Reading a nanobody interface on a winged helix-turn-helix regulator

The surface this nanobody covers is a patch of helix, strand and loop on a winged helix-turn-helix transcriptional regulator from Planctomycetota, where greasy side chains lie beside charged ones. Every structure and outcome here is computed, and no binding has been measured.

Target sequence: MVKAPDSLLPTERLEEAALVMRVMAHPHRLRICELLLRERISVNEIAEHLGIPSNATSQHLGIMKAYGILGSEREGKTVYYRVISPQPAWVLACIRTHMPAQAGSAPSATGGSSLAPAGAAPPPTGG

Starting binder sequence: EVQLVESGGGVVQPGGSLRLSCVASRIIVSFYRMAWYRQTPGNQRDWLATINPFGDLKYADSVKGRFTVSRDNAKNTVYLQMNSLRPEDTALYYCRDLGLQYWGQGTLVTVSS

A model of the two together, with the target as the first chain:
């Protein structure tokens, strides 16, 4: 077993990581991941947090879904997204550790903290 | 494939305590929202508590102040500390990964005198 190539990450692993990094290299997408890792919220609620229209929010969500970062499910007329890959938590933990907020502020989603354990609620579907 | 294995259930008297564990494999618990649920026969599963990757905790009103969720990243384990147990807490308790939506098989808690 050759040790020198084994000390380097496989190229496929680097390609996967680079793709996720490119998709996540947008402040709105980083905030979306932060919000969705805190709680279950709707597209409209995400758009309110971001301060942009719902259609622009949906475009970000769709891109992240297409790249396997988010999954989605429909509940009646509402679509909910969730983080389905480990990379957003990695990236956000790194940011929190190495780019900390100044005293008195944290790099967290406004309004996502206390009253809405939406993603923690019982499954909303009939199934 | 992802597995979540709950343990620590048993029979306890009212007012007693139990600590449930959920050991995960093929998923890192600190990267996802992780939750505890419980189910009584003939009813849907009720959400109890959530811990998110940032360490924020949320609780259902029915258990707030009595139950505590926590996580040990080195053991890849999520815990539910249950204090001041009541007969209505008798249920099958489940751990759930809220990202990939896997369920454990459950651990039974019976609170009776």
């Amino acid at each position: 077993m050759v040790k020198a190539p084994d000390s380097l990450l496989p190229t496929e692993r680097l390609e996967e990581a680079a793709l996720v990094m490119r998709v996540m290299a947008h402040p709105h997408r980083l905030r979306i991941c932060e919000l969705l890792l805190r709680e279950r919220i709707s597209v409209n609620e995400i758009a309110e947090h971001l301060g942009i229209p719902s259609n622009a929010t949906s475009q970000h969500l769709g891109i992240m879904k297409a790249y396997g970062i988010l999954g989605s499910e429909r509940e009646g007329k509402t679509v909910y997204y969730r983080v389905i890959s480990p990379q957003p938590a990695w990236v956000l933990a790194c940011i929190r550790t190495h780019m900390p907020a100044q005293a008195g502020s944290a790099p967290s989603a406004t309004g996502g903290s206390s009253l809405a354990p939406a993603g923690a609620a019982p499954p909303p579907t009939g199934g | 494939e992802v597995q979540l294995v709950e343990s620590g259930g048993g029979v306890v008297q009212p007012g007693g305590s139990l600590r449930l564990s959920c050991v995960a494999s093929r998923i890192i618990v600190s990267f996802y929202r992780m939750a505890w649920y419980r189910q009584t026969p003939g009813n849907q599963r009720d959400w109890l508590a959530t811990i998110n990757p940032f360490g924020d905790l949320k609780y259902a009103d029915s258990v707030k102040g009595r139950f505590t969720v926590s996580r040990d990243n080195a053991k890849n384990t999520v815990y539910l500390q249950m204090n001041s147990l009541r007969p209505e807490d008798t249920a099958l308790y489940y751990c759930r990964d809220l990202g990939l939506q896997y369920w454990g098989q459950g651990t039974l808690v019976t609170v009776s005198s």

Numbering is sequential along each chain, with no antibody scheme applied. The patch includes the target's helical Leu37 and Arg38, the adjacent Glu39, a stretch from Arg82 to Ser85, and a helix running from Pro86 to Arg96. Each mutant carries one binder substitution and is compared with the current lead, initially the starting design.

Would Tyr32→Arg, in CDR1, leave the binder binding any differently? Prediction: no, essentially no differently. Tyrosine rests on the target's Ile84 and Ser85, whereas arginine hydrogen-bonds to their backbone. The binder shifts, losing contacts with target Pro86 and Arg38, so gains and losses may cancel. Tyrosine stays.

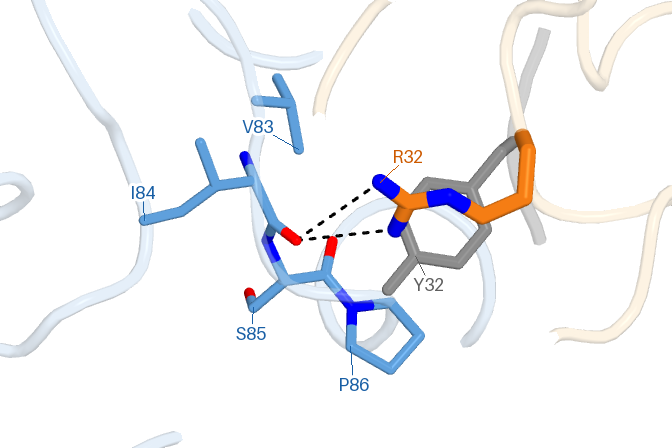
Tyr32→Arg beside target Ile84 and Ser85, with the old side chain gray, the new one orange and target residues blue. Each close-up shows one of several predicted models, with close polar atoms joined by dashes; a bond that most other predictions lack is treated as absent in the text.

Is Arg33→Glu, also in CDR1, a neutral change? Prediction: no, it is highly detrimental. Arginine lies against the target's Leu37 and Glu39, and the mutant cannot be placed reliably. A negative charge beside Glu39 is plausibly repelled.

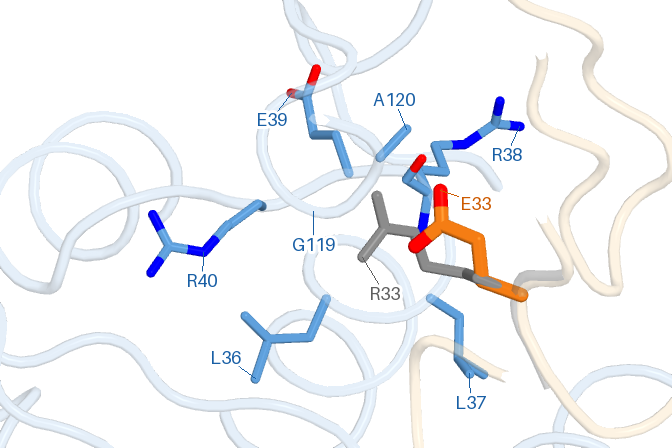
Arg33→Glu overlaid on the lead's pose, near target Leu37 and Glu39.

Does Leu98→Arg, in CDR3, give the target a stronger partner? Prediction: no, a much weaker one. Leucine only grazes the target's Arg82, yet the mutant has no dependable binding position. So slight a contact does not explain the loss.

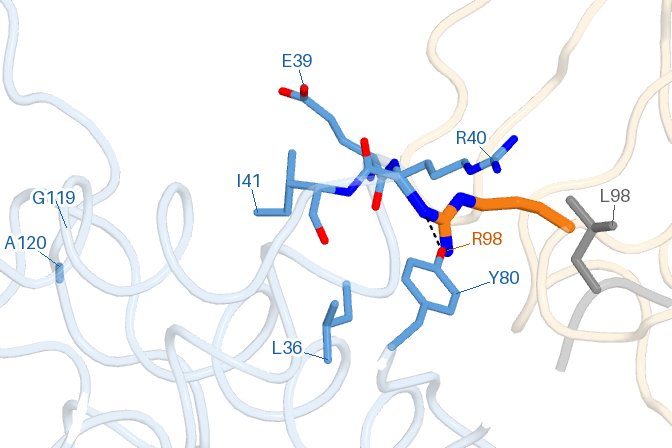
Leu98→Arg with target Leu36, Glu39 and Arg40.

What is the verdict on Phe54→Leu, in CDR2? Prediction: unfavourable, with far weaker binding. The ring nestles among the target's Glu34, Leu37, Arg38, Leu92 and Arg96, and with leucine the complex becomes uncertain. A broad, flat ring probably covers these long side chains better than a small branched group.

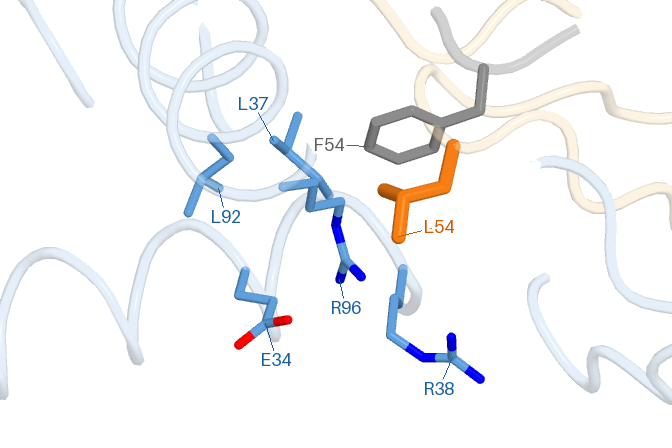
Phe54→Leu among target Glu34, Leu37, Arg38, Leu92 and Arg96.

Does Arg33→Leu reduce affinity for the target? Prediction: yes, it reduces it. Where arginine leans on target Leu37 and Glu39, leucine only brushes the stretch from Leu36 to Glu39. The binder moves, its Leu98 reaching target Pro124 while its Tyr32 leaves Ile84. Leucine seems to lack the reach and charge that suit this spot.

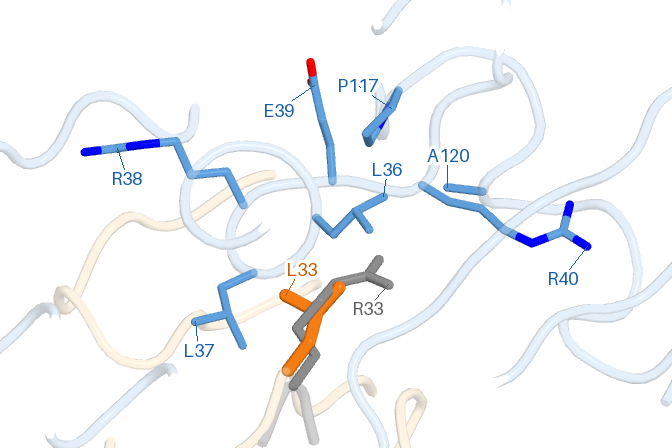
Arg33→Leu beside target residues Leu36 to Arg40.

Does the binder bind better with Leu98→Pro? Prediction: no, much worse. The model finds no convincing arrangement, although leucine hardly meets the target. Leucine may instead support the shape of CDR3, which proline could distort.

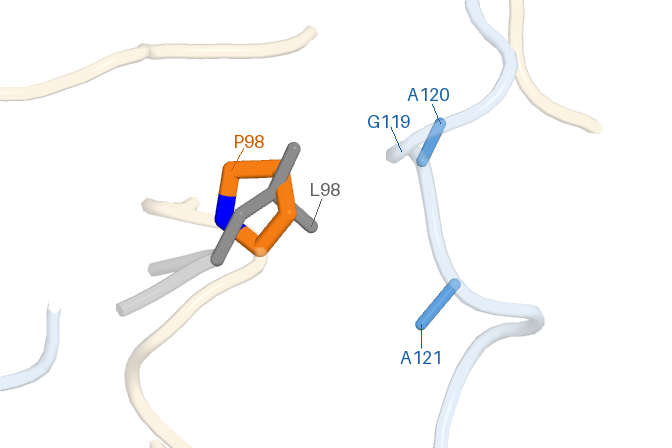
Leu98→Pro with target Gly119, Ala120 and Ala121.

Would Phe31→Tyr, in CDR1, change how the binder holds the target? Prediction: yes, it binds more strongly. Both rings sit on the target's Pro86, Ala89 and Trp90, though the binder settles a little differently. Tyrosine adds a hydroxyl while keeping the aromatic face, but the unchanged contacts leave the gain unexplained. This mutant becomes the current lead.

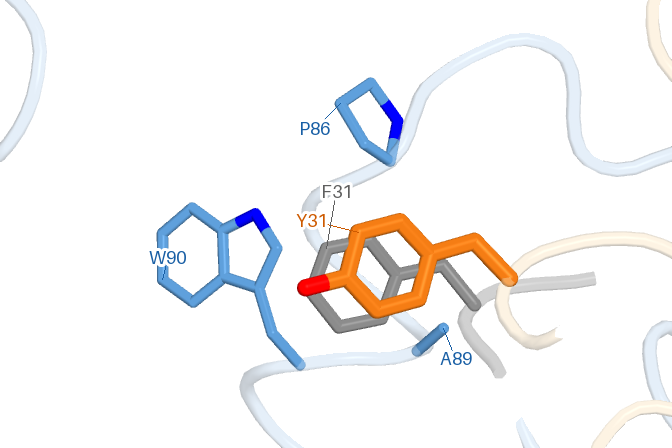
Phe31→Tyr against target Pro86, Ala89 and Trp90.

Is Tyr31→Asp neutral for binding? Prediction: no, it is severely detrimental. The ring on target Pro86, Ala89 and Trp90 is gone, and no trustworthy complex emerges. A short, charged side chain is probably a poor cover for this nonpolar patch.

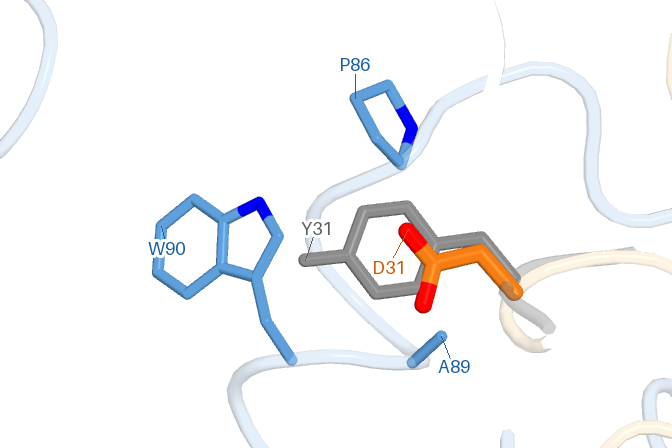
Tyr31→Asp overlaid on the lead's pose, near target Pro86, Ala89 and Trp90.

Could Tyr32→Leu give the target a stronger partner than the current lead? Prediction: no, a far weaker one. Tyrosine lies along target Ile84 and Ser85, while the leucine mutant's placement is doubtful. Since arginine was tolerated earlier, this position may need length and a hydrogen-bonding tip.

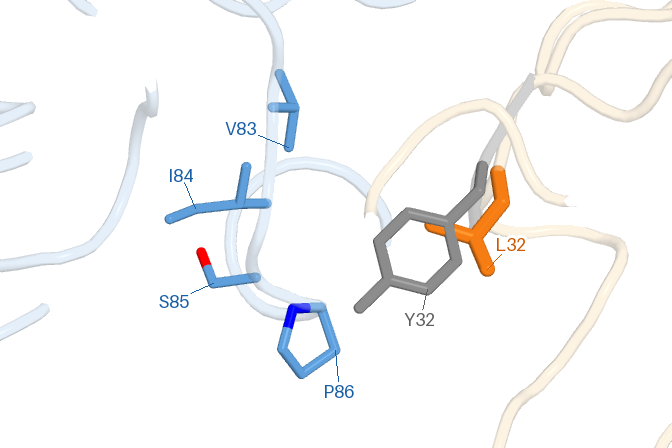
Tyr32→Leu overlaid on the lead's pose, near target Ile84 and Ser85.

What is the verdict on Arg33→Glu now that the binder carries Tyr31? Prediction: very unfavourable, with much weaker binding. Arginine here touches the target's Arg40 as well as Leu37 and Glu39. Glutamate again leaves the binder without a clear seat, consistent with repulsion from Glu39.

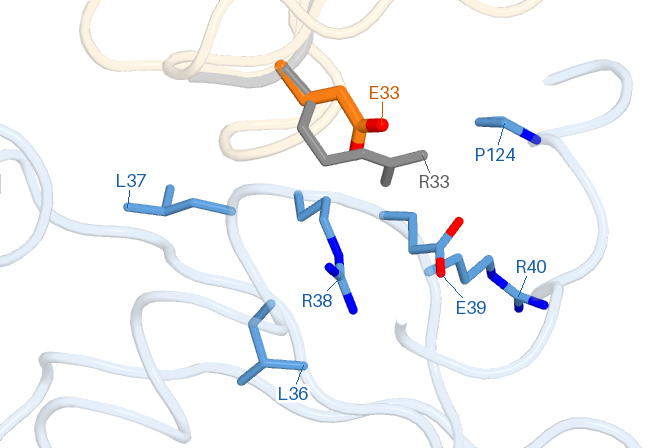
Arg33→Glu overlaid on the Tyr31 lead's pose, near target Leu37, Glu39 and Arg40.

Does Pro53→Phe, in CDR2, reduce affinity? Prediction: no, it raises it. Proline touches only the target's Leu37. Phenylalanine keeps that contact, extends to Ala89, Leu92 and Ala93, and forms a backbone-to-backbone hydrogen bond with Leu37. The ring appears to fill a hydrophobic hollow between helices, and the backbone gains the NH donor that proline lacks. This mutant becomes the current lead.

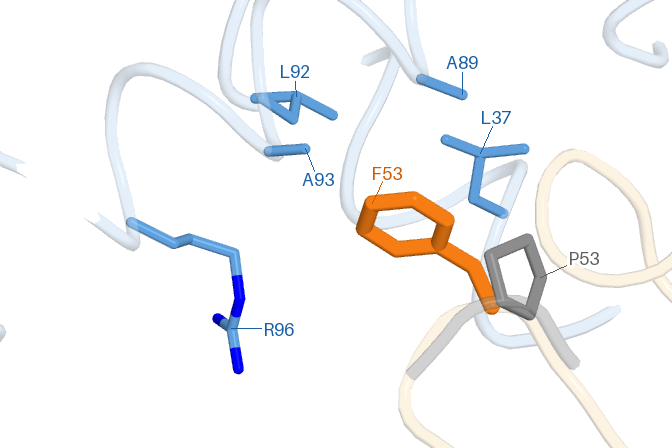
Pro53→Phe among target Leu37, Ala89, Leu92 and Ala93.

Does the binder bind better with Tyr31→Ile? Prediction: no, far worse. In the current lead, tyrosine covers target Pro86, Ala89 and Trp90 and also hydrogen-bonds to Trp90. Isoleucine yields no credible docking, suggesting that greasiness cannot replace an aromatic ring here.

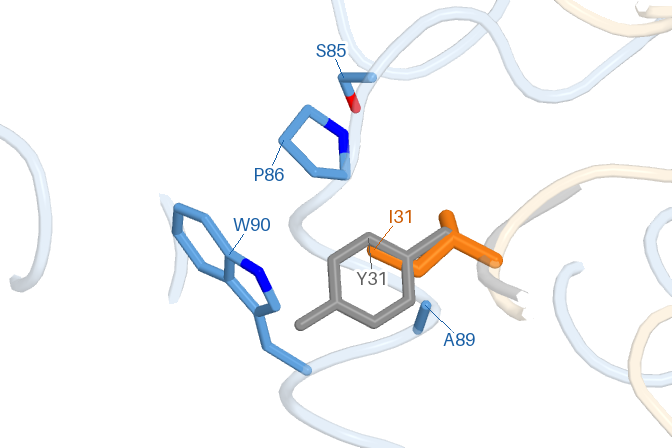
Tyr31→Ile overlaid on the lead's pose, near target Pro86, Ala89 and Trp90.

Would Tyr31→Gly leave the binder binding any differently? Prediction: yes, much more weakly. The ring's packing and its hydrogen bond to target Trp90 give way to faint contact with Leu37 and Ala89. The binder shifts and its Phe54 loses target Leu37, so the ring at 31 may help seat CDR2 too.

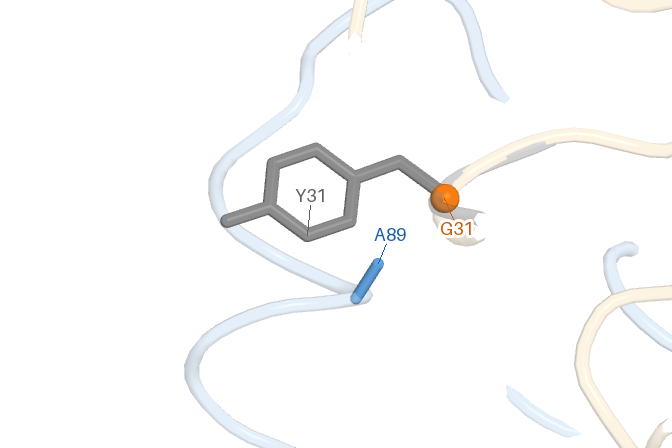
Tyr31→Gly near target Ala89, with the previous binder overlaid on the mutant's pose.

Is Arg33→Ser a neutral change? Prediction: no, it is strongly detrimental. Arginine spans target Leu37, Glu39 and Arg40, and with serine the binding position is unresolved. Serine brings no opposing charge, so losing arginine's length and positive tip seems costly in itself.

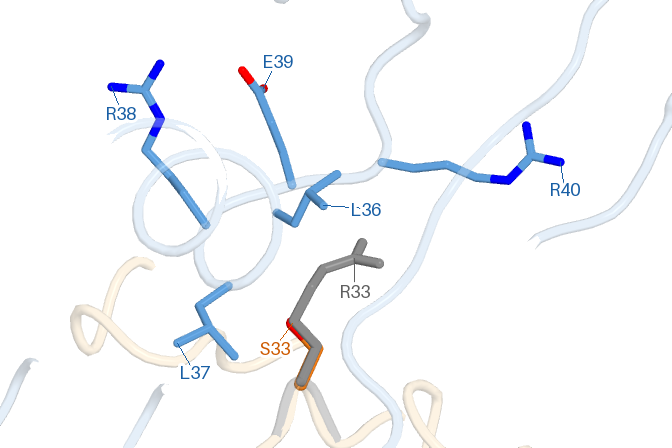
Arg33→Ser overlaid on the lead's pose, near target Leu37, Glu39 and Arg40.

Does Gln101→Trp, in CDR3, offer the target a stronger partner? Prediction: no, a much weaker one. Glutamine hydrogen-bonds to the target's Glu73 and Arg82. Tryptophan touches both but bonds to neither, and the displaced binder loses the contact between its Tyr32 and target Ile84. This charged pair appears to prefer a slim polar partner.

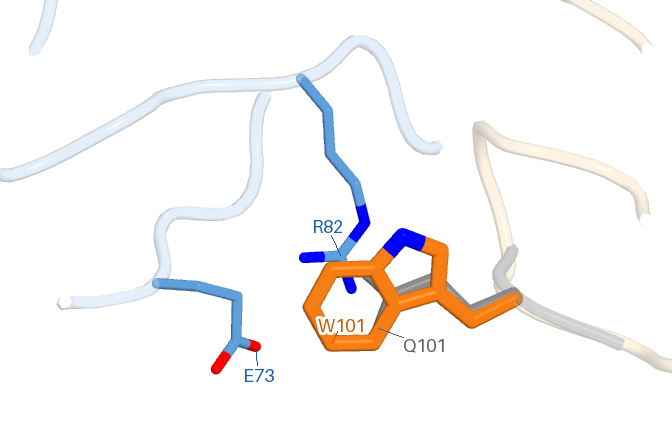
Gln101→Trp beside target Glu73 and Arg82, with the previous binder overlaid on the mutant's pose.

What is the verdict on Leu100→Pro, also in CDR3? Prediction: favourable, as binding improves. Both residues rest on the target's Ile84. The binder's Tyr32 gains target Val83, while its Gln101 gives up the hydrogen bond to Glu73. Proline may stiffen the loop in a useful shape, though the contacts alone do not settle this. This mutant becomes the current lead.

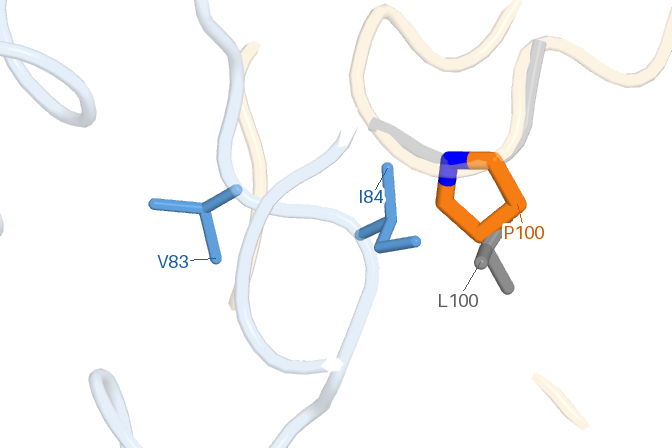
Leu100→Pro beside target Val83 and Ile84.

Does Phe53→Ile reduce affinity for the target? Prediction: yes, it reduces it. Isoleucine keeps target Leu37 and Ala89 but loses Leu92 and the backbone hydrogen bond to Leu37. The binder shifts, and its Tyr32 leaves target Val83. Like proline, isoleucine seems too short to fill the hollow.

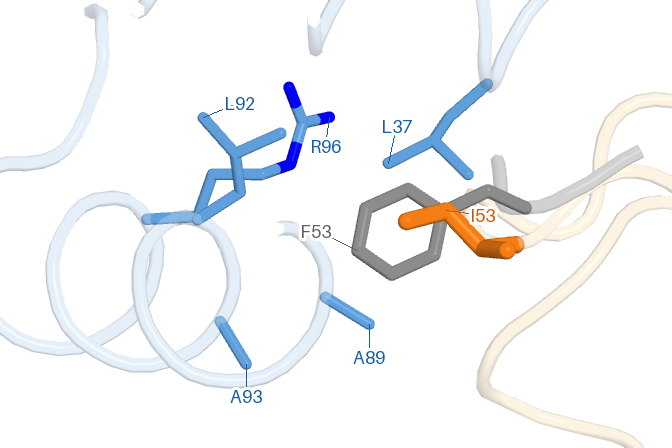
Phe53→Ile among target Leu37, Ala89 and Leu92.

Does the binder bind better with Leu98→Ser? Prediction: no, much worse. Leucine skims target Arg82, and serine skims Arg82 and Val83, but the binder moves and its Pro100 comes off target Ile84. Together with the arginine and proline results, this suggests that leucine positions CDR3.

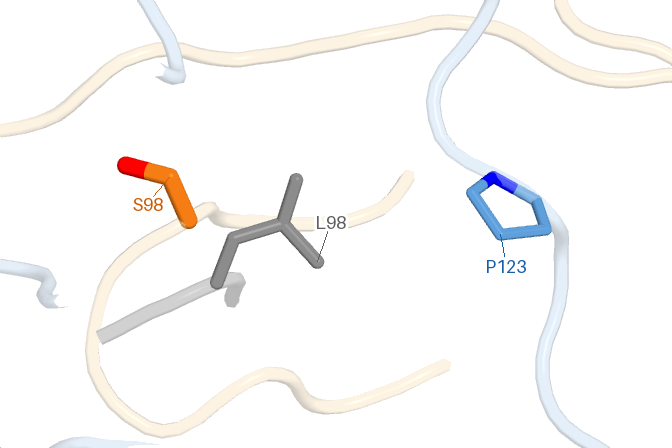
Leu98→Ser with target Pro123.

Would Lys58→Tyr, in CDR2, make any difference to binding? Prediction: no, essentially none. Lysine forms a salt bridge with the target's Glu39 and touches Ala120, whereas tyrosine rests on Ala121. Either the salt bridge contributes little or the new packing offsets its loss. Lysine stays.

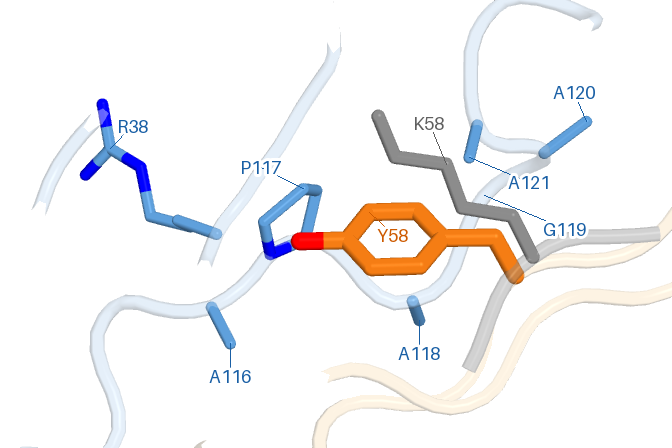
Lys58→Tyr near target Arg38, Ala120 and Ala121.

The best design overall carries Phe31→Tyr + Pro53→Phe + Leu100→Pro. It is predicted to bind far better than the starting design, and its interface is modelled with confidence.

Final binder sequence: EVQLVESGGGVVQPGGSLRLSCVASRIIVSYYRMAWYRQTPGNQRDWLATINFFGDLKYADSVKGRFTVSRDNAKNTVYLQMNSLRPEDTALYYCRDLGPQYWGQGTLVTVSS

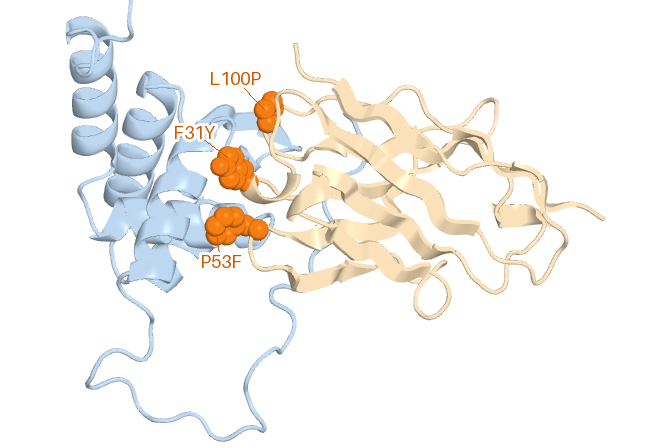
The final complex, with the target pale blue, the binder pale orange and the side chains that differ from the start as orange spheres.

On the target's helices, the predictions favour aromatic rings: tyrosine at binder position 31 over Pro86, Ala89 and Trp90, phenylalanine at 53 between Leu37, Ala89 and Leu92, and phenylalanine at 54 against Glu34, Leu37, Arg38 and Arg96. Beside the target's Glu39, they favour a long, positive arginine at 33. Along the target's Arg82 to Ser85, they favour a long, hydrogen-bonding side chain at 32, proline at 100 and glutamine at 101, with leucine kept at 98 despite its slight contact. Position 58 accepts lysine or tyrosine.

The changes to avoid, by the same predictions, are trading those rings for smaller side chains, shortening Arg33 or reversing its charge, putting leucine at 32 or a bulky ring at 101, and replacing Leu98.